# A nanobody against a Roseobacteraceae DUF1330 protein

The target was a DUF1330 domain-containing protein from Roseobacteraceae, and the sequence used may represent just one domain of it.

Target sequence: MVFRVTVHLWQTPGAARAFRQFEDQAMEIMRGYGAEITVEVPEGAEVPDEIHHLTFPSPAEFTAYRLDHRLQDLAPLREQGVQKTALFWPDGPPEA

The site combined a helical face, parts of the neighbouring strands and a loop near the C-terminus. The binder was a 116-residue nanobody.

Starting sequence: EVQLQASGGGLVQAGGSLRLSCAASRSIFRIIGTGWYRQAPGKQRELVASILGGYLTHYPDSVKGRFAISRDNAENTVYLQMNSLKPEDTAVYYCNTFDSYGNSFWGQGTQVTVSS

Here is the predicted structure of the unmutated complex.
């Protein structure tokens, strides 16, 4: 069963290079888990800088991506370039 | 700042069992997923158990049927039950979590040593 996640991303002001570097590397890692990625750049006030629509082959691949140690290695770059993120669940949140 | 601490490691004979615990220094709102990975000297890190939400578990073939991950939200604790341990399970075991805001939390590991 495919697993869909929508991510809203806000870039740290003035940190476009770090933001892009982090996101490009994170996308490369998640593609290694079979993710399909669609990037939306919304217009308007009070919107995120980017919206990523992710489809993983299953919840297991999404979870393994999120736990991948390479994301830990990228944490300083993320802290520099990403002001804020939020995760949304088009098919409903994972139940406790 | 949330810190994770894995505990419950130790020395055990082959065929034995251990139960590892992973505790956060304070409550993490909106935890979505948790996992356990291990690393032995000279080996790559290996994810050995994960749980998404409260029930979506996954294990690699190397530990499937022997390891079980569970989460106790009331105690803010995640467990890894390890049964039928083998010398090749010897490693430092780490836990990590992520929340619905895209934050990841990592922590100190615990040594598991399985003697033959």
């Amino acid at each position: 069963m495919v697993f869909r996640v929508t991510v809203h991303l806000w870039q740290t002001p003035g940190a476009a290079r770090a933001f892009r570097q982090f996101e490009d590397q994170a996308m490369e890692i998640m593609r290694g888990y079979g993710a399909e990625i669609t990037v939306e750049v919304p217009e308007g006030a009070e919107v995120p800088d980017e919206i990523h629509h992710l489809t993983f082959p299953s919840p297991a691949e999404f979870t393994a991506y999120r736990l991948d140690h390479r994301l830990q290695d990228l944490a300083p770059l993320r802290e520099q370039g990403v002001q804020k993120t939020a995760l949304f669940w088009p098919d409903g949140p994972p139940e406790a | 700042e949330v810190q994770l601490q894995a505990s419950g490691g130790g020395l055990v004979q082959a065929g034995g069992s251990l139960r590892l615990s992973c505790a956060a220094s304070r409550s993490i709102f909106r935890i979505i997923g948790t996992g356990w990975y291990r690393q032995a000297p000279g080996k790559q890190r290996e994810l050995v158990a994960s749980i998404l939400g409260g029930y979506l578990t996954h294990y690699p073939d190397s530990v499937k049927g022997r390891f079980a991950i569970s989460r106790d939200n009331a105690e803010n604790t995640v467990y890894l039950q390890m049964n039928s341990l083998k010398p090749e399970d010897t490693a430092v075991y780490y836990c990590n979590t992520f929340d619905s805001y895209g934050n990841s939390f990592w922590g100190q590991g615990t040594q598991v040593t399985v003697s033959s």

All structures and outcomes here were computed, and none rests on a binding measurement. Numbering runs sequentially along each chain and follows no antibody scheme.

At the start, the binder's CDR2 lay by the target's Phe3, Pro59, Phe62 and C-terminal loop. CDR3 stretched from the helix around target Arg66 to the strand carrying Thr85 and Leu87. Each variant made one or two swaps in the binder and was compared with the working design, the best one up to that point.

## The CDR2 patch and the middle of CDR3

The Leu52→Ile variant was predicted to bind far less avidly than the starting design. In CDR2, Leu52 had rested against a nonpolar patch formed by the target's Phe3, Pro59, Phe62 and Pro94. With isoleucine, no reliable binding arrangement emerged. The two side chains are the same size, but isoleucine branches closer to the backbone, so shape may have mattered here.

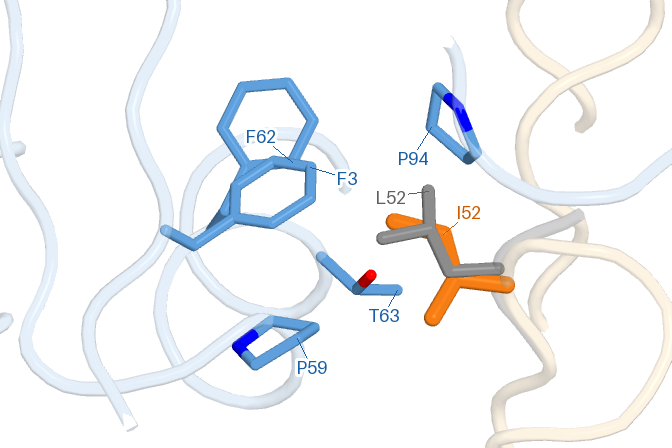
Leu52→Ile beside target Phe3, Pro59, Phe62, Thr63 and Pro94, with the old side chain gray, the new one orange and target residues blue. Dashes in these pictures mark polar contacts in a single prediction; a bond that most other predictions lack is treated as absent in the text.

With Thr34→Ser and Gly102→Leu together, predicted affinity rose sharply. CDR1 position 34 only grazed target Leu67 in either form. In CDR3, Gly102 had offered backbone hydrogen bonds to target Arg66 and Arg78. Leucine kept these and added a side chain against Val7, Arg66 and Leu87, while binder Tyr101 and Asn103 gained hydrogen bonds to Arg78. The added nonpolar contact was a plausible cause, though this pair alone could not separate the swaps. Both entered the working design.

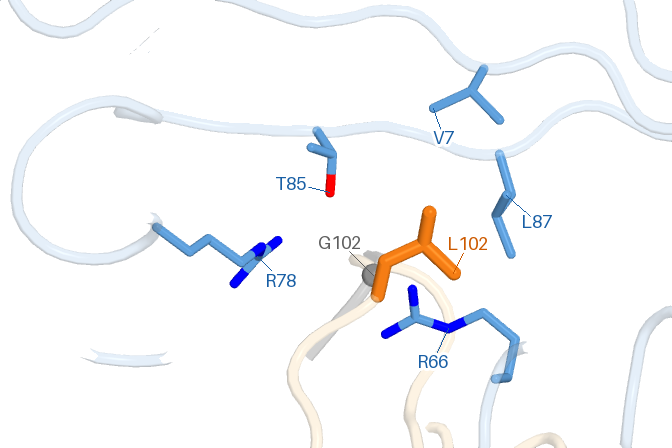
Gly102→Leu with target Val7, Arg66, Arg78, Thr85 and Leu87.

Pairing Ser34→Thr with Leu52→Tyr appeared to hurt binding badly in the prediction. Ser34 had skimmed target Leu67 and Leu52 had met Phe3, Phe62 and Pro94, but the variant could not be placed with confidence. Since the starting design had accommodated Thr34, the bulky tyrosine was the likelier cause.

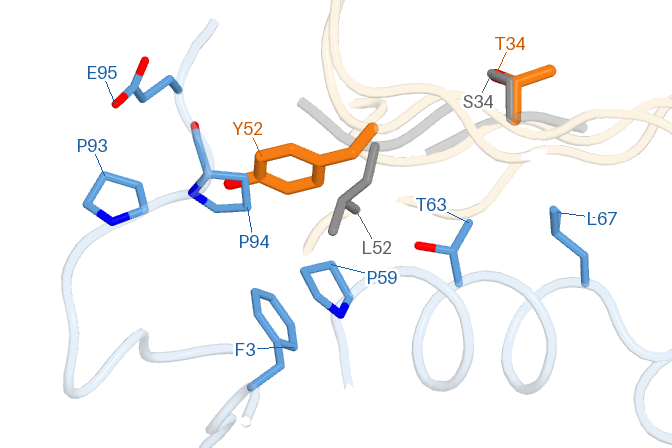
Leu52→Tyr and Ser34→Thr laid onto the earlier design's pose, with target Phe3, Pro59, Thr63, Leu67, Pro93, Pro94 and Glu95.

The Leu52→Ile variant, now built on the updated working design, was expected to bind much less avidly than its parent. This time isoleucine reached the same target residues as leucine: Phe3, Phe62 and Pro94. However, binder Asn96 lost its hydrogen bond to the backbone of target Leu67. The local contacts did not explain so large a drop, though a subtle change in seating could have reached CDR3.

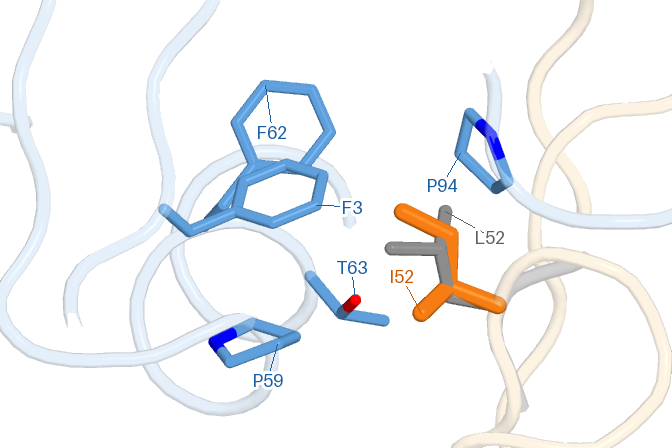
Leu52→Ile with target Phe3, Pro59, Phe62, Thr63 and Pro94.

With Tyr101→Arg, computed affinity stayed about level. This CDR3 residue hydrogen-bonded to target Arg78 and Thr85 through its backbone, which arginine did equally well. The side chain seemed to matter little, and tyrosine stayed.

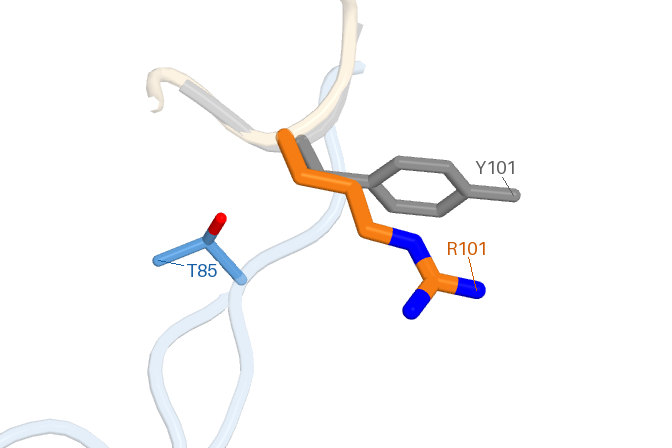
Tyr101→Arg near target Thr85.

## The flanks of CDR3

Ser104→Asp looked very damaging to predicted binding. Ser104 had hydrogen-bonded to target Arg66, and the aspartate variant yielded no dependable complex. A salt bridge might seem natural there, but a carboxylate needs suitable geometry, is costly to strip of water and cannot donate a hydrogen bond as serine does. Any of these could have contributed.

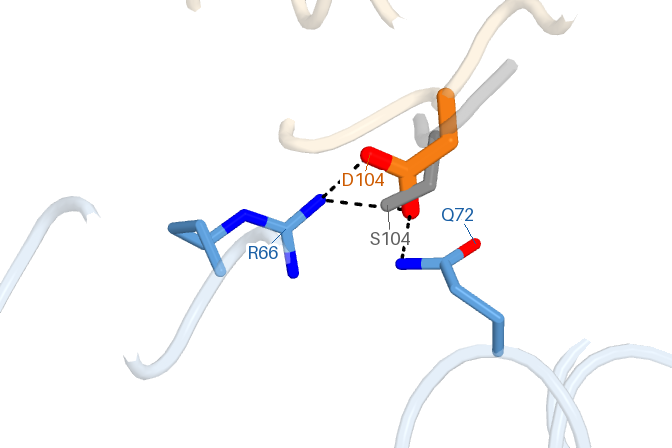
Ser104→Asp near target Arg66 and Gln72.

The Asn96→Tyr variant was predicted to bind less avidly than the working design. At the base of CDR3, asparagine had leaned on target Leu67 and hydrogen-bonded to its backbone, whereas tyrosine lay against Gln72. Binder Gly54 gained a backbone hydrogen bond to target Glu95, but framework residues Arg45 and Trp106 lost contact with target His69 and Ala75, respectively. The large ring may have pushed the framework away from the helices.

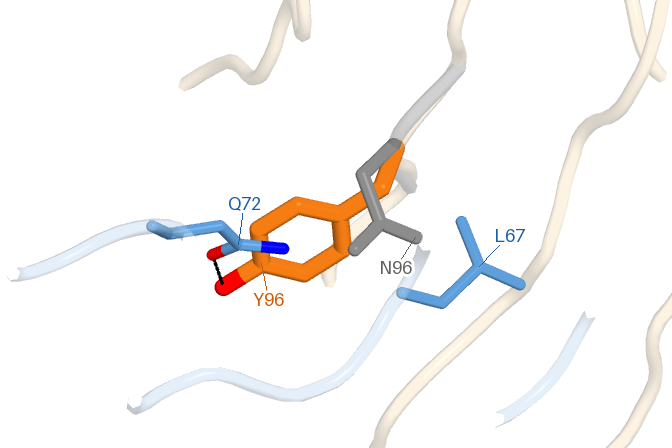
Asn96→Tyr with target Leu67 and Gln72.

## Beside the target's C-terminal loop and strand

With Gly53→Ile, modelled affinity hardly moved. This CDR2 glycine had only brushed target Pro94 and Glu95. Isoleucine settled against Pro94, as did binder Leu56, but Leu52 lost its contacts with Phe3 and Pro94. Gains and losses apparently cancelled, and glycine was kept.

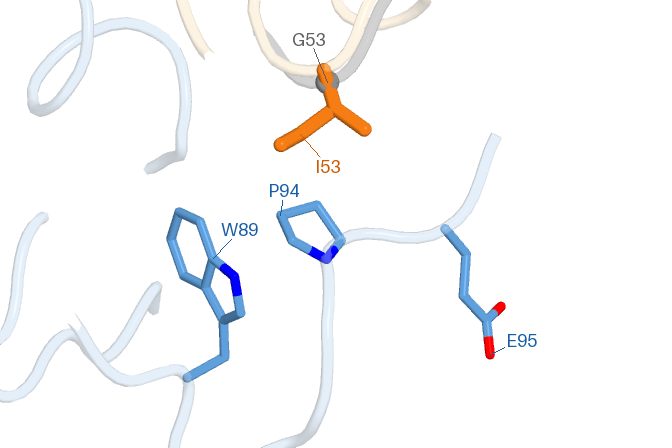
Gly53→Ile with target Trp89, Pro94 and Glu95.

Tyr101→Thr seemed neutral for predicted binding and was not adopted. The backbone hydrogen bonds to target Arg78 and Thr85 survived, although binder Trp106 slipped off target Ala75. Aromatic, charged and small polar residues had now performed alike here, consistent with a position that worked through its main chain.

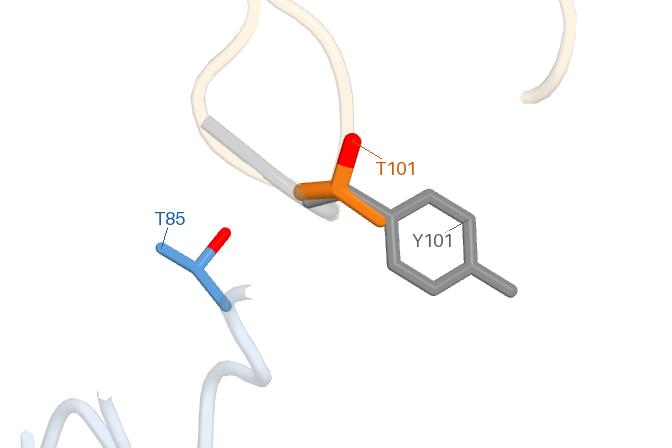
Tyr101→Thr near target Thr85.

The Gly54→Phe variant was expected to bind more avidly than the working design. Glycine had scarcely reached target Glu95, while phenylalanine lay against it, and neighbouring binder Tyr55 gave up its own contact with that residue. A ring can cover the nonpolar stem of a glutamate, and replacing glycine may also have steadied the CDR2 turn. Phe54 was carried forward.

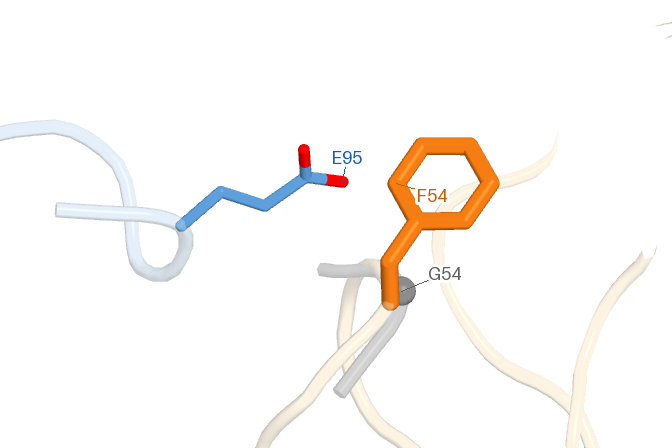
Gly54→Phe beside target Glu95.

## CDR3 along the helices and strands

With Phe98→Trp, predicted affinity fell steeply. Phe98 had nestled among the target's Phe62, Thr63, Arg66 and Leu67, and tryptophan retained only Phe62 and Arg66. The larger ring system probably could not sit as closely against this stretch of helix.

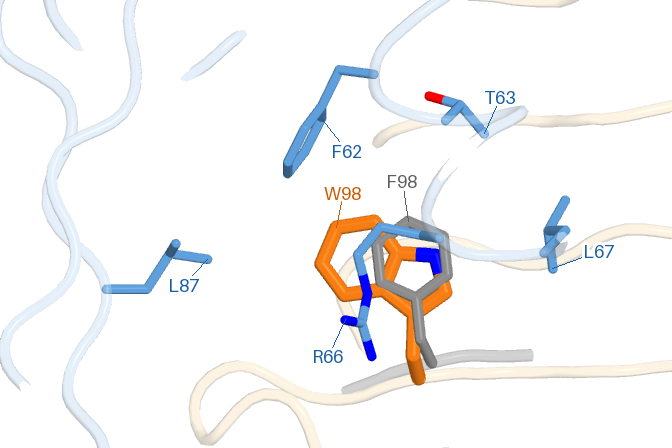
Phe98→Trp with target Phe62, Thr63, Arg66, Leu67 and Leu87.

Combining Phe98→Tyr with Leu102→Tyr appeared to do severe harm to computed binding. No trustworthy placement replaced the fit of Phe98 on the helix and of Leu102 against target Val7, Arg66 and Leu87. Both swaps put a hydroxyl and extra bulk into largely nonpolar contacts, and either could have been responsible.

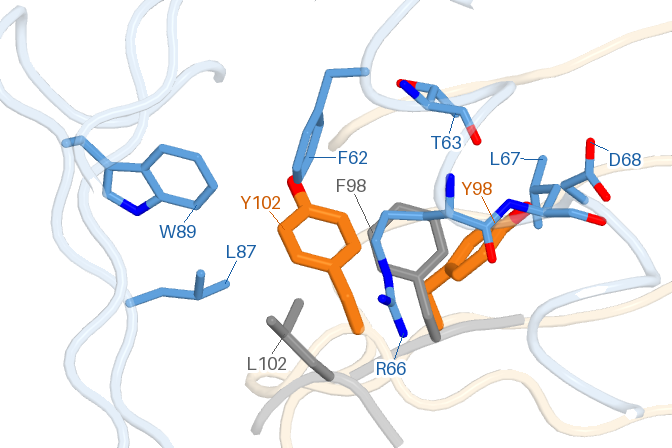
Leu102→Tyr and Phe98→Tyr laid onto the earlier design's pose, with target Phe62, Thr63, Arg66, Leu67, Asp68, Leu87 and Trp89.

The Leu102→Gly variant was predicted to bind less avidly than the working design. Glycine kept the backbone hydrogen bond to target Arg66 but gave up the side-chain contacts with Val7, Arg66 and Leu87. Binder Asn103 gained a backbone bond to Arg66, while Tyr101 lost its bond to Thr85. Because Ser34 stayed in place, this reversal showed that leucine contributed in its own right.

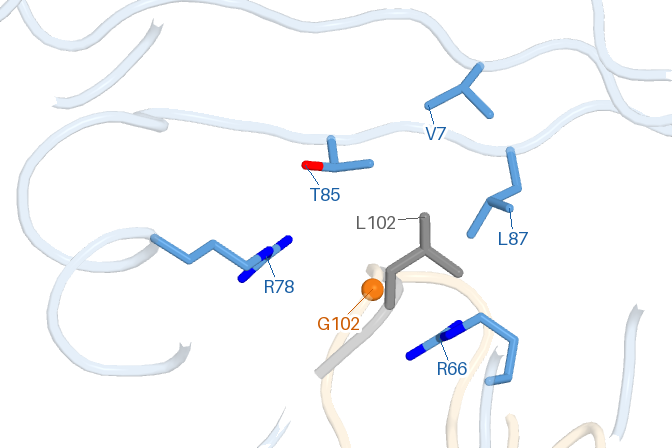
Leu102→Gly with target Val7, Arg66, Arg78, Thr85 and Leu87.

With Tyr101→Thr and Leu102→His together, expected affinity dropped a long way. Histidine still touched target Arg66 and Leu87 and added a side-chain hydrogen bond to Arg66, but it missed Val7. Thr101 held its backbone bond to Thr85 without the one to Arg78, and binder Leu52 regained target Pro59. Threonine alone had been neutral earlier, so the polar histidine was the stronger suspect.

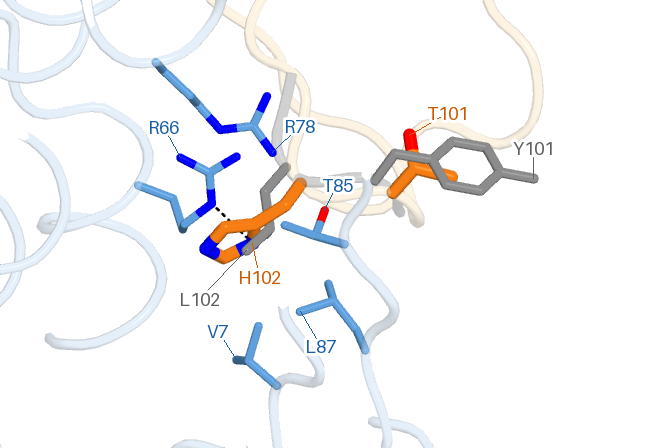
Leu102→His and Tyr101→Thr with target Val7, Arg66, Arg78, Thr85 and Leu87.

Asn96→Ser seemed to help predicted binding. Serine exchanged asparagine's contact and hydrogen bond with target Leu67 for a hydrogen bond to Gln72. Over in CDR2, Phe54 and Tyr55 gained backbone hydrogen bonds to target Glu95, and Tyr55 rested against it again. Tyrosine at position 96 had also traded Leu67 for Gln72, so the difference probably lay in serine's small size and hydrogen bond, which may have let the whole binder settle better. Ser96 joined the working design.

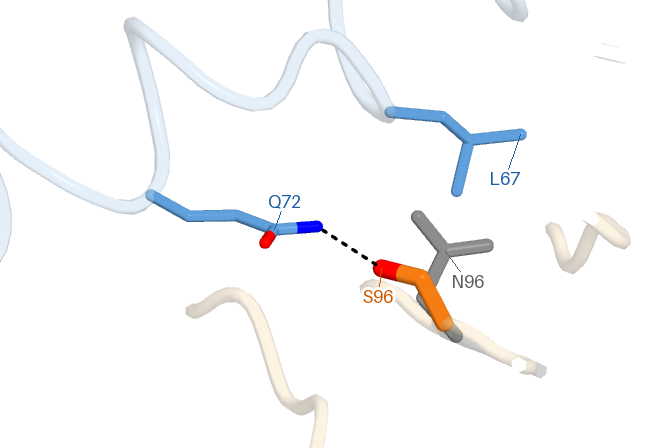
Asn96→Ser with target Leu67 and Gln72.

## Nonpolar side chains in CDR2 and CDR3

The Tyr55→Phe variant was predicted to bind about as well as the working design. Both residues lay against target Glu95 and hydrogen-bonded to it through the backbone. The hydroxyl appeared dispensable, but tyrosine was retained.

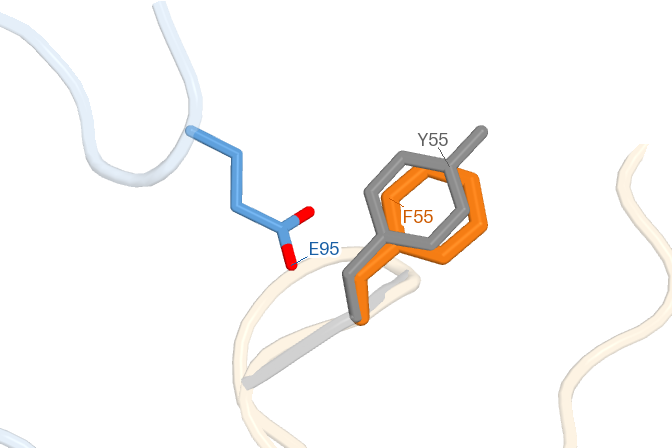
Tyr55→Phe beside target Glu95.

With Tyr55→Gly and Leu56→Glu together, modelled affinity decreased greatly. Gly55 had no lasting contact with the target. Leu56 had touched target Pro59, Pro94 and Glu95, with a backbone hydrogen bond to the last, whereas glutamate kept only Pro59. The binder shifted, and Phe54 also lost its bond to Glu95. Lost ring contact, a looser turn and a negative charge near Glu95 were all plausible causes that this pair could not distinguish.

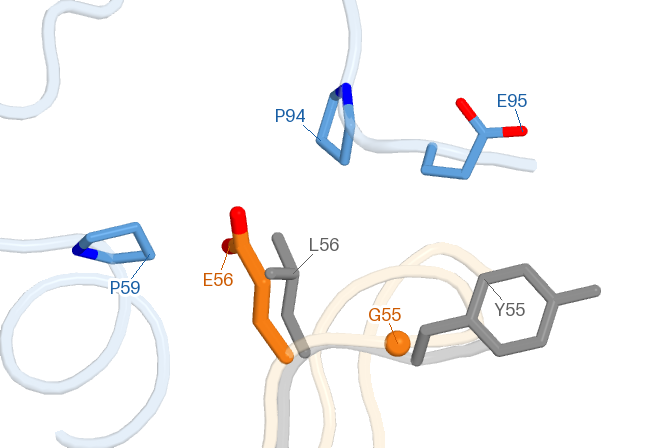
Leu56→Glu and Tyr55→Gly with target Pro59, Pro94 and Glu95.

Leu52→Asn looked highly detrimental to predicted binding. Leucine's contacts with target Phe3, Phe62 and Pro94 gave way to a complex too uncertain to interpret. Asparagine resembles leucine in outline but is polar. Taken with the isoleucine and tyrosine variants, this suggested that the patch needed both leucine's shape and its nonpolar surface.

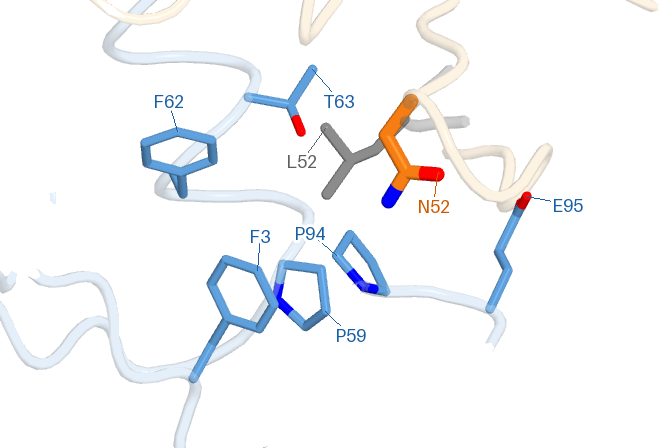
Leu52→Asn laid onto the earlier design's pose, with target Phe3, Pro59, Phe62, Thr63, Pro94 and Glu95.

The Leu102→Ile variant was expected to bind far less avidly than the working design. Isoleucine kept leucine's contacts with target Val7, Arg66 and Leu87, and even added Thr85 and a backbone hydrogen bond to Arg78. Binder Trp106 lost target Ala75, but that had also happened in a neutral variant. The contacts therefore left the drop unexplained, although branching next to the backbone may have strained the loop.

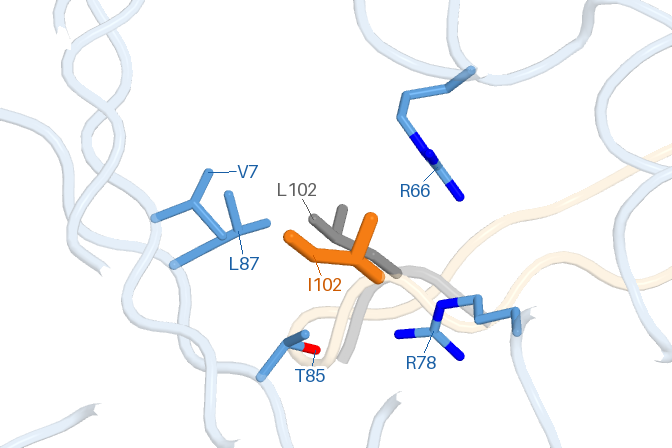
Leu102→Ile with target Val7, Arg66, Arg78, Thr85 and Leu87.

## The resulting interface

The best design carried Thr34→Ser, Gly54→Phe, Asn96→Ser and Gly102→Leu. It was predicted to bind far better than the starting nanobody, with a confidently modelled interface.

Final sequence: EVQLQASGGGLVQAGGSLRLSCAASRSIFRIIGSGWYRQAPGKQRELVASILGFYLTHYPDSVKGRFAISRDNAENTVYLQMNSLKPEDTAVYYCSTFDSYLNSFWGQGTQVTVSS

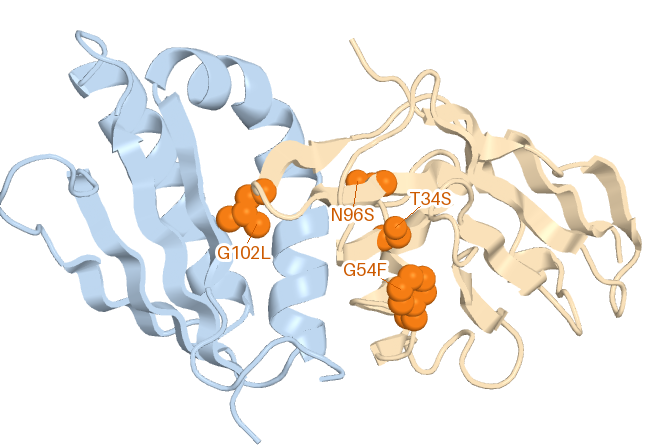
The whole final complex, with the target pale blue, the binder pale orange and the side chains that differ from the start shown as orange spheres.

The predictions favored three closely fitted nonpolar side chains on the binder. These were Leu52 against target Phe3, Phe62 and Pro94, Phe98 against the helix from Phe62 to Leu67, and Leu102 against Val7, Arg66 and Leu87. Around them, they favored small, uncharged hydrogen-bonding residues: Ser96 facing target Gln72 and Ser104 facing Arg66.

Near the target's C-terminal loop, the preferred CDR2 had phenylalanine at 54, tyrosine or phenylalanine at 55 and leucine at 56, all hydrogen-bonding to Glu95 through the backbone. Binder position 101 accepted varied side chains and position 53 tolerated isoleucine, while the value of Ser34 was never isolated.

The predictions argued against isoleucine in place of Leu52 or Leu102, larger or more polar residues at the three nonpolar anchors, a bulky ring at 96, aspartate at 104, and glycine at 55 combined with glutamate at 56. At the anchors, they favored exact side-chain shape over simply adding size or contacts.